# Shaping a minibinder against the ribosomal silencing factor RsfS

This site on the bacterial ribosomal silencing factor RsfS posed a problem of mixed chemistry. Aromatic and aliphatic side chains lay among charged groups and exposed backbone carbonyls. A binder had to cover the greasy parts without leaving polar groups stripped of water and without partners.

All structures and binding changes here were computed by a structure prediction model, and none was measured.

Target sequence: MKNVKNTLNSKHMLSTISNLLSEHHAINITTIDVKQTTSFTDFMLICEGTSQRHIEALVDELIKSPLITVRNKSQNKCKDDLWMVVDCLDVVVHIMHKDARHHYQLEKLWEPI

Starting binder: MEEILEEAKKYEGVSRAIILKFIIVYYPLELFLKKLKKGKHKEEIKKKIKIAEKILKDIKKEIKELEN

Co-folded model of the target and the binder:
Amino acid sequence: MKNVKNTLNSKHMLSTISNLLSEHHAINITTIDVKQTTSFTDFMLICEGTSQRHIEALVDELIKSPLITVRNKSQNKCKDDLWMVVDCLDVVVHIMHKDARHHYQLEKLWEPI
Amino acid sequence: MEEILEEAKKYEGVSRAIILKFIIVYYPLELFLKKLKKGKHKEEIKKKIKIAEKILKDIKKEIKELEN
Repeated sequence: MKNVKNTLNSKHMLSTISNLLSEHHAINITTIDVKQTTSFTDFMLICEGTSQRHIEALVDELIKSPLITVRNKSQNKCKDDLWMVVDCLDVVVHIMHKDARHHYQLEKLWEPI
Repeated sequence: MEEILEEAKKYEGVSRAIILKFIIVYYPLELFLKKLKKGKHKEEIKKKIKIAEKILKDIKKEIKELEN
């Protein structure tokens, strides 16, 4: 039972990211375990920012945290689609305006059949 | 799929974000195709395909903006 720590590490990273986003007032944080669906990542985290600037601020907090590894540090400013994706390796974070979250329905797309 | 992830490493910023959005749509669609071949869950899969179409339309729009 050699890799229990690897599983705990991705759940710990999920908790770290969740707490950071909550601390900076992200809304409706939802987590989807995708380990059985894909090898791309372990978890998808979906949350809301209240404005373009709030979404950008949440992304900046993830990028600057020394506890979180972010692969795509060069981010475009959030504009028309109000949906930013942050690759945190074991966790892929979606930060969306309420309208974008309703429009794209990522939770429904990834819901198990 | 490792090939798509390796290719994504060459891009930072906008291009990586577009590739991530594509990957987010692609994985569920692959599973849908497997289940359609087995004849299972046809109506539920139709609903999910409609969601994927919305995301793909917006990805195409983003790709067009990069070419300009």

The 68-residue binder faced the target mainly with its second and third helices. Each round mutated the current lead, initially the starting binder, and was compared with it. Target residues are always marked as such below; all others belong to the binder.

## Round 1: Lys35Ala and Ile45Val

Together, Lys35Ala and Ile45Val left predicted affinity about the same, and the lead stood. Both positions, in helices 2 and 3 respectively, had rested against target Ile113. Alanine kept that contact, while valine, a carbon shorter than isoleucine, only grazed it. This edge seemed to tolerate some trimming.

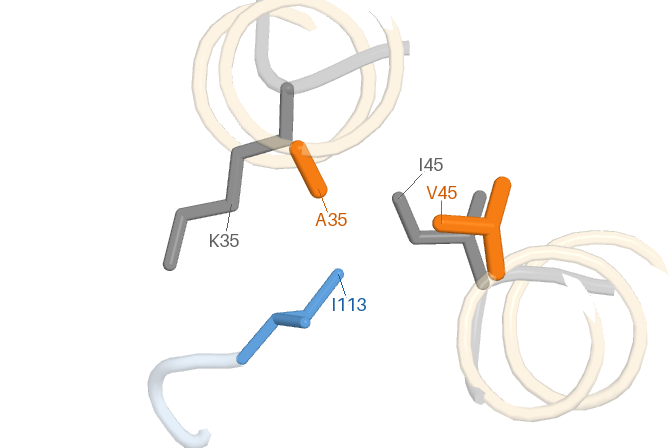
Lys35Ala and Ile45Val near target Ile113, with the old binder laid onto the new pose, old side chains in gray, new ones in orange and target residues in blue. Each close-up shows one of several predicted models, with close polar atoms joined by dashes; the discussion ignores those that don't recur across predictions.

## Round 2: Pro28Asn and Ile55Tyr

With Pro28Asn and Ile55Tyr, predicted affinity fell sharply, and the pair was dropped. Pro28 in helix 2 had lain against target Leu109 and Trp110, and Ile55 in helix 3 against target Trp83 and Tyr104. The variant could not be placed reliably. A polar amide may have suited the first patch poorly, or a bulky ring may have crowded the second.

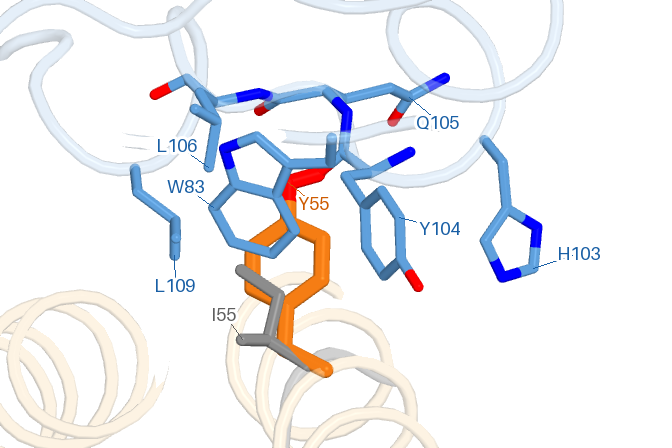
Ile55Tyr with target Trp83, Tyr104, Leu109 and their neighbors.

## Round 3: Leu20Gln and Lys48Ile

Leu20Gln and Lys48Ile were predicted to weaken binding greatly and were discarded. Leu20 in helix 2 had covered target Val85 and Asp87. Lys48 in helix 3 had hydrogen-bonded to the backbone of target Lys108 and Glu111. No trustworthy pose emerged, but glutamine is less suited to burial than leucine, and isoleucine's side chain cannot donate hydrogen bonds.

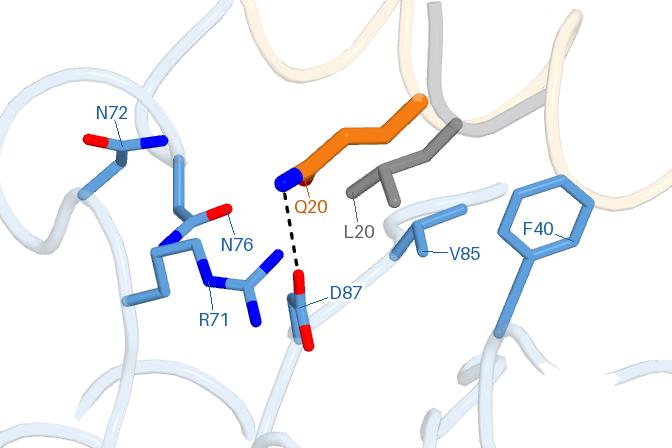
Leu20Gln among target residues including Phe40, Val85 and Asp87.

## Round 4: Lys21Asn and Ile24Gln

The combination of Lys21Asn and Ile24Gln, both in helix 2, was computed to be highly unfavorable and was rejected. Lys21 had formed a salt bridge with target Asp81 and reached the backbone of target Trp83, while Ile24 had nestled against target His94 and Trp110. The new pose was too uncertain to read. Losing lysine's reach and charge, or putting an amide among those rings, could have been responsible.

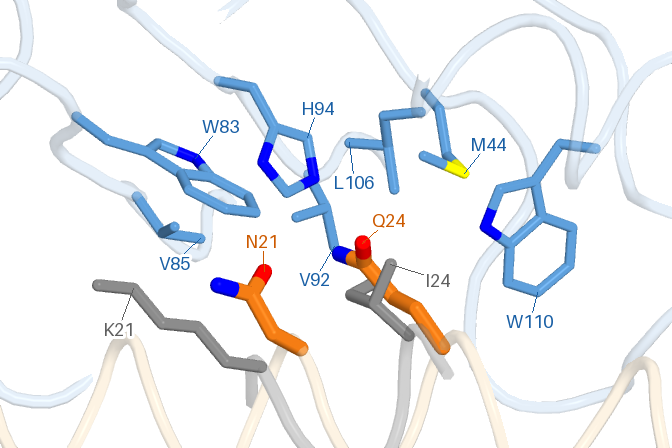
Ile24Gln and Lys21Asn with target residues including Trp83, Val85, His94 and Trp110.

## Round 5: Leu5Phe

Leu5Phe made no appreciable difference to predicted affinity and was not kept. Leucine in helix 1 had packed against target Phe40, whereas the new ring only brushed target Thr38 and Phe40. A larger hydrophobic side chain did not automatically make more contact.

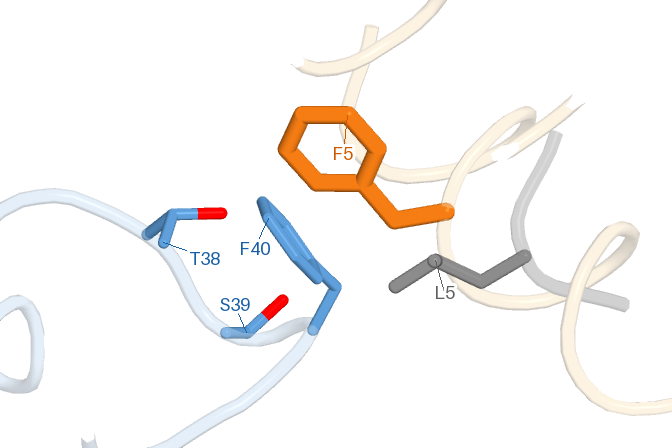
Leu5Phe near target Thr38, Ser39 and Phe40, with the old binder laid onto the new pose.

## Round 6: Lys35Arg and Ile55Phe

The modelled interface deteriorated with Lys35Arg and Ile55Phe, so the lead was unchanged. Arginine lost lysine's hold on target Ile113, while phenylalanine still met target Trp83 and Tyr104. Farther away, Tyr27 lost its hydrogen bond to target Thr38 and its contact with target Phe40. The larger ring may have shifted the binder, although its effect could not be separated from arginine's.

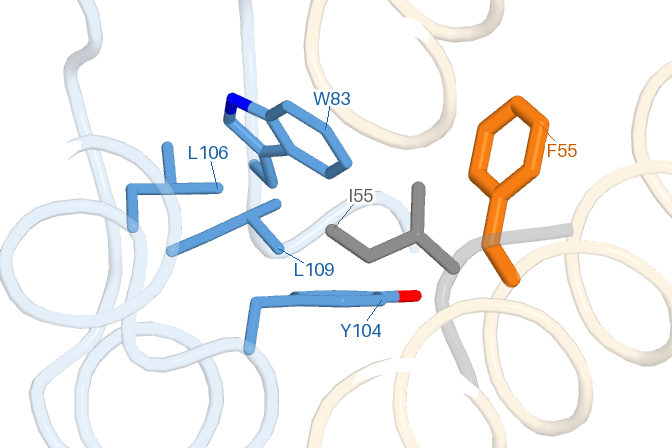
Ile55Phe with target Trp83, Tyr104, Leu106 and Leu109.

## Round 7: Val14Ala and Lys35Ala

Predicted affinity held roughly steady with Val14Ala and Lys35Ala, and neither was adopted. In the loop before helix 2, Ala14 settled against target Asn76, which valine had only skimmed. Ala35 made no lasting contact this time, again suggesting that lysine was dispensable there.

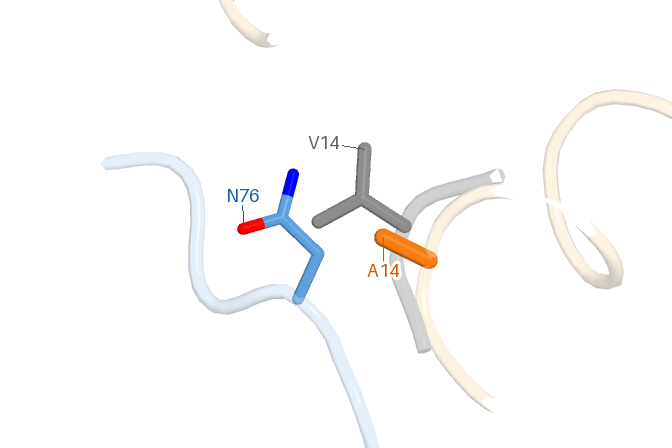
Val14Ala beside target Asn76.

## Round 8: His41Met

On its own, His41Met was predicted to diminish binding, and histidine stayed. In the loop between helices 2 and 3, methionine still touched target Ile113. However, Lys35 lost contact with that residue, Phe32 with target Leu109, and Tyr27 with target Phe40. The flexible chain may have supported the local arrangement less well than a rigid ring, but the contacts gave no firm explanation.

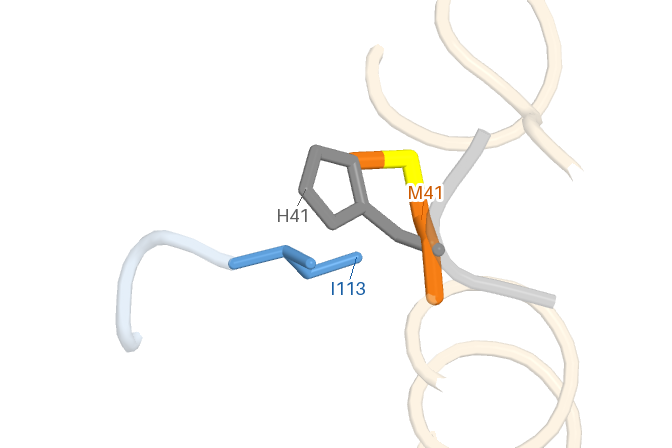
His41Met beside target Ile113.

## Round 9: Val25Tyr and Pro28Phe

Introducing Val25Tyr and Pro28Phe made predicted affinity fall steeply, and both were abandoned. In helix 2, Val25 had just reached target Leu109, while Pro28 had fitted against target Leu109 and Trp110. No dependable pose resulted. Large aromatic rings probably needed more room than this stretch offered.

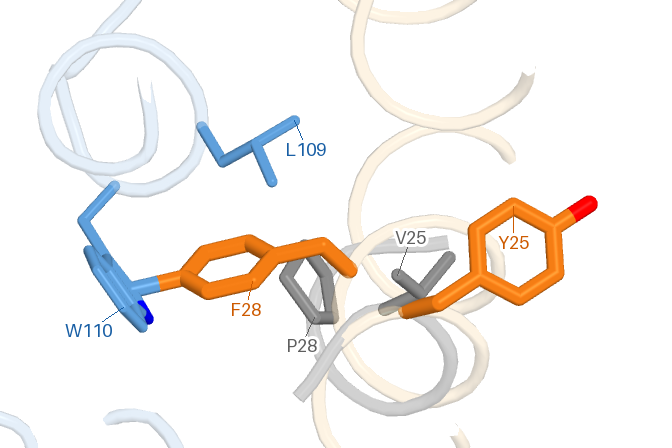
Pro28Phe and Val25Tyr with target Leu109 and Trp110.

## Round 10: Leu20Tyr and Lys48Ile

Leu20Tyr with Lys48Ile was computed to be strongly unfavorable and went no further. As in round 3, the binder's placement was uncertain. Both rounds removed Lys48's means of bonding to the target backbone, but both also replaced the leucine over target Val85, so neither position could be singled out.

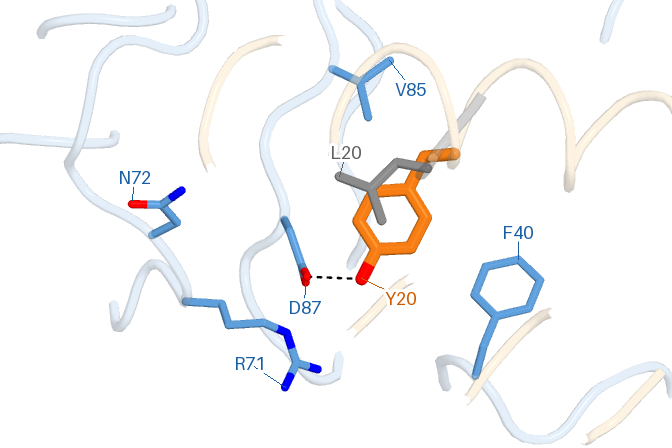
Leu20Tyr among target residues including Phe40, Val85 and Asp87.

## Round 11: Pro28Gln and Ile55Leu

Pro28Gln and Ile55Leu were predicted to weaken binding and were set aside. Glutamine added hydrogen bonds to target Trp110 and the backbone of target Leu109, and Leu55 reached target Leu109 while retaining isoleucine's aromatic partners. Meanwhile, Ile24 left target His94, and Tyr27 lost target Trp110 and its bond to target Thr38. The new contacts apparently did not repay the disturbance to their neighbors.

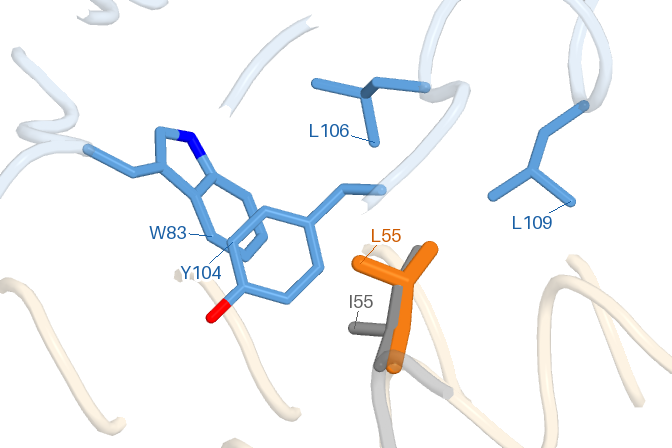
Ile55Leu with target Trp83, Tyr104, Leu106 and Leu109.

## Round 12: Phe32Ala

Phe32Ala raised predicted affinity and became the current lead. The ring in helix 2 had pressed against target Leu109 and Ile113, whereas alanine only grazed the latter. Lys48 now packed against target Leu109 and added a hydrogen bond to its backbone, suggesting that the ring had been in its way.

Glu62 also ceased to sit near the like charge of target Asp81. The gain came despite losing Lys21's salt bridge to that aspartate and Tyr27's bond to target Thr38, so neither appeared essential.

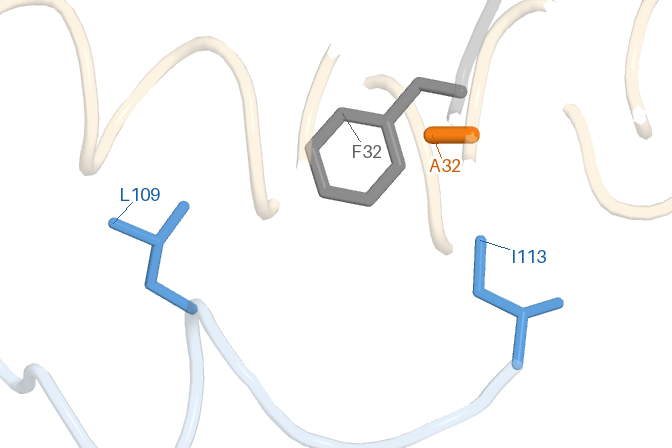
Phe32Ala with target Leu109 and Ile113.

## Round 13: Lys9Phe and Ile23Val

Lys9Phe and Ile23Val had little effect on predicted binding, and the Phe32Ala design remained the lead. In helix 1, lysine had scarcely met target Arg71, while phenylalanine reached target Phe40. Val23 in helix 2 kept isoleucine's contact with that ring, but Ile24 stopped packing against target Trp110. Extra cover for target Phe40 brought no net benefit in this pair.

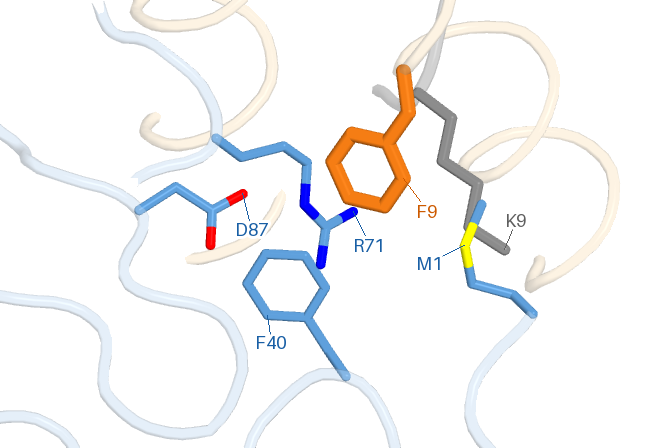
Lys9Phe with target Met1, Phe40, Arg71 and Asp87.

## Round 14: Ile23Lys and Leu31Lys

The modelled interface improved with Ile23Lys and Leu31Lys, and both entered the current lead. These helix 2 lysines preserved the earlier packing against target Phe40 and Thr37, respectively, and Lys31 added a hydrogen bond to the backbone of target Gln36. Lysine can lay its hydrocarbon chain on a surface while its amine reaches water or a carbonyl. That plausibly suited this edge, though the credit belonged to the pair.

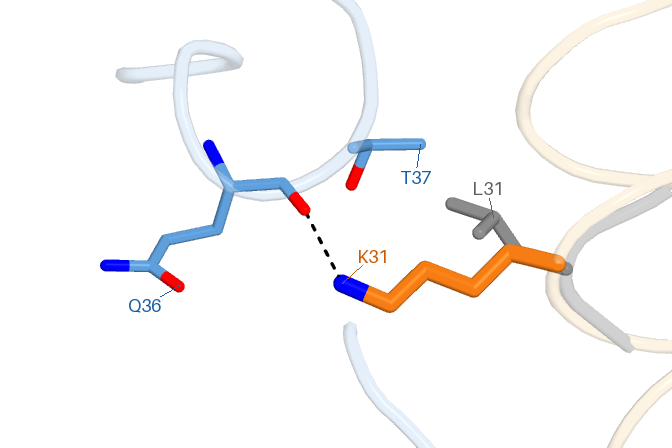
Leu31Lys with target Gln36 and Thr37.

## Round 15: Lys23Ile and Lys48Met

After Lys23Ile and Lys48Met, predicted affinity fell a long way, so both lysines were retained. Ile23 still met target Phe40. Methionine preserved the packing against target Leu109 and Ile113 but lost the hydrogen bonds to the backbone of target Lys108, Leu109 and Glu111. Lys31 and Lys35 lost backbone bonds too. Because earlier leads had tolerated Ile23, the missing amine at position 48 was the likelier cause.

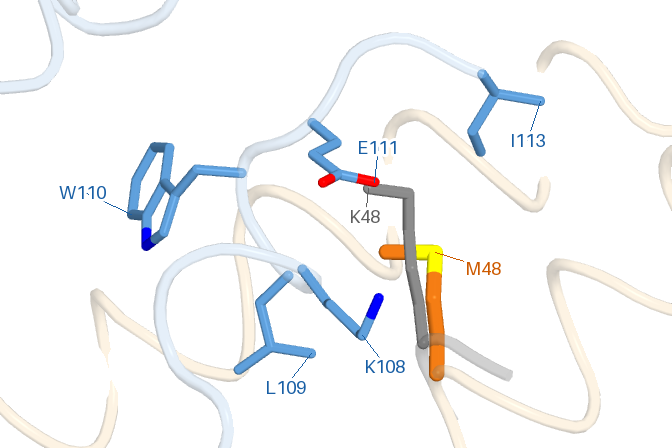
Lys48Met with target Lys108, Leu109, Trp110, Glu111 and Ile113.

## Round 16: Arg16Gly and Asp58Leu

Arg16Gly and Asp58Leu were predicted to boost binding, and both were carried forward. Arg16, early in helix 2, had formed a salt bridge with target Asp87 but also sat near the positive charge of target Arg71. Glycine gave up both interactions. In helix 3, Asp58 had touched target Tyr104, and leucine covered target Trp83 as well. Relief of repulsion, better burial of the aromatic patch, or both could explain the gain.

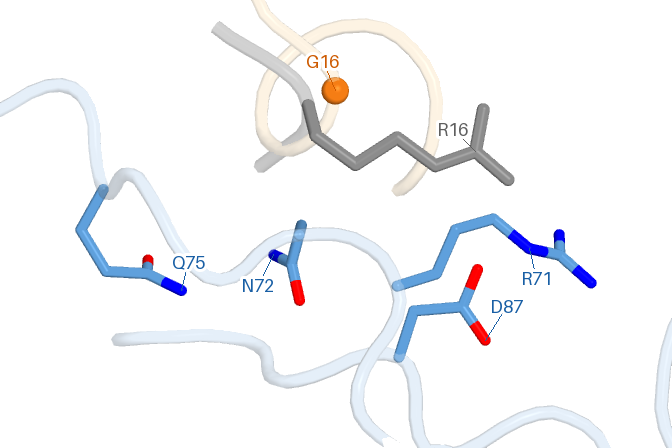
Arg16Gly with target Arg71, Asn72, Gln75 and Asp87.

## Round 17: Ser15Asn and Leu58Asp

Ser15Asn and Leu58Asp were computed to be unfavorable and were not taken up. The loop residue Ser15 had hydrogen-bonded to target Asn76, whereas asparagine found no stable partner. The restored Asp58 kept target Tyr104 but lost target Trp83. This fitted a preference for leucine there, without isolating it from the loop mutation.

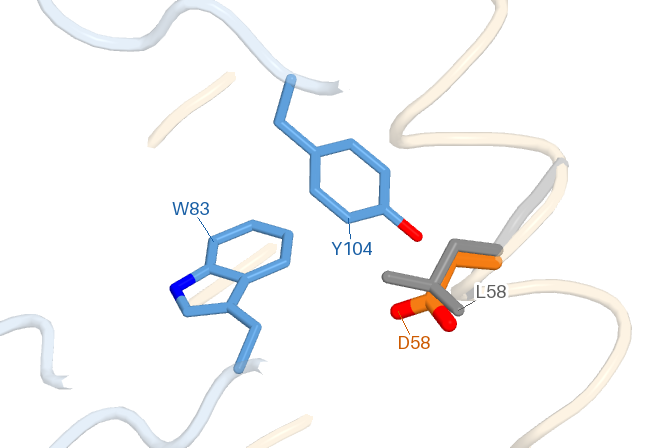
Leu58Asp with target Trp83 and Tyr104.

## Round 18: Lys61Ala

Lys61Ala left the modelled interface essentially as good as before, and the lead stood. This helix 3 lysine had made only glancing contact with target Asp80, and alanine made none that persisted. Opposite charges so loosely associated probably contributed little.

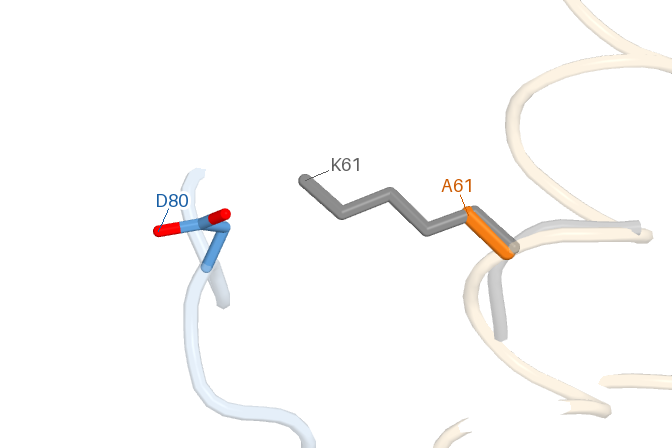
Lys61Ala near target Asp80.

## Round 19: Ser15Asn and Ile59Leu

Pairing Ser15Asn with Ile59Leu was predicted to diminish binding severely, and both were rejected. Asn15 touched target Asn76 but did not reproduce serine's hydrogen bond. Position 59 in helix 3 had no steady target contact before or after, so any effect was probably indirect. The lost bond was shared with round 17, but the contacts did not account for the size of the fall.

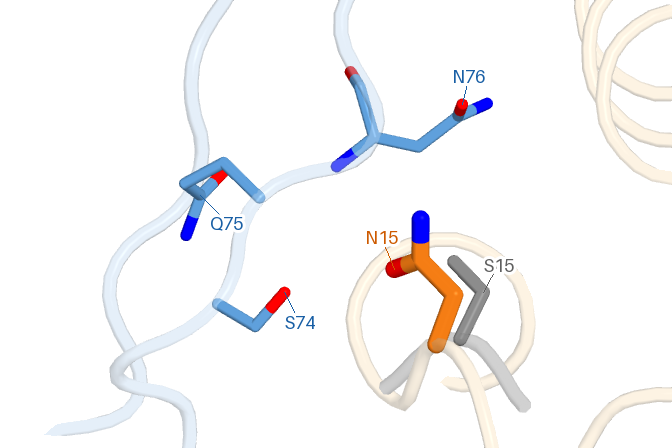
Ser15Asn with target Ser74, Gln75 and Asn76.

## The resulting design

The best design was the lead from round 16, carrying Arg16Gly, Ile23Lys, Leu31Lys, Phe32Ala and Asp58Leu. Its predicted affinity was far above that of the starting binder, and its interface was modelled with confidence.

Final binder: MEEILEEAKKYEGVSGAIILKFKIVYYPLEKALKKLKKGKHKEEIKKKIKIAEKILKLIKKEIKELEN

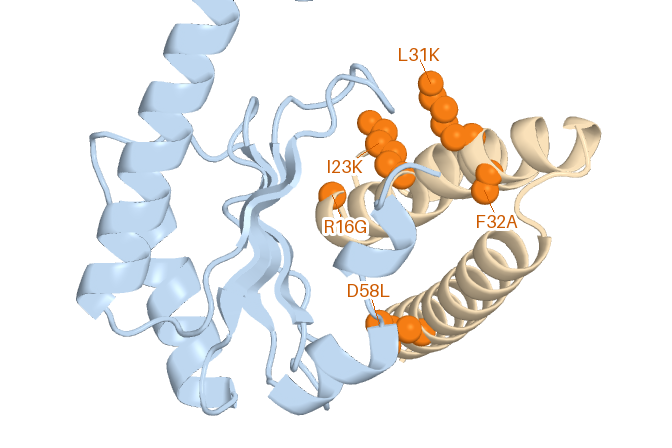
The whole final complex, with the target in pale blue, the binder in pale orange and side chains that differ from the start as orange spheres.

## What RsfS wanted from a binder

The predictions favored a compact hydrophobic center. Leu20 and Ile24 covered target Val85 and its neighbors, Pro28 fitted against target Leu109 and Trp110, and Ile55 and Leu58 shared target Trp83 and Tyr104. Tyr27 lay over target Thr38 and Phe40, and Ile51 against target Leu109.

Around that center, they favored side chains able to hydrogen-bond to the target, particularly its backbone. Lys48 was the strongest case, with a small Ala32 apparently leaving it room. Lys21, Lys31 and Lys54 also reached the backbone, while Ser15 bonded to target Asn76. Histidine was preferred to methionine at position 41, and the best design had lysine at 23 and no arginine facing target Arg71.

The predictions argued against polar or aromatic replacements at positions 20 and 28, glutamine at 24, asparagine at 15 or 21, any tested change at 55, and loss of the amine at 48. Those warnings came from paired mutations and were less certain for any single position. Extra bulk on helix 1 and trimming at positions 35, 45 and 61 made little predicted difference.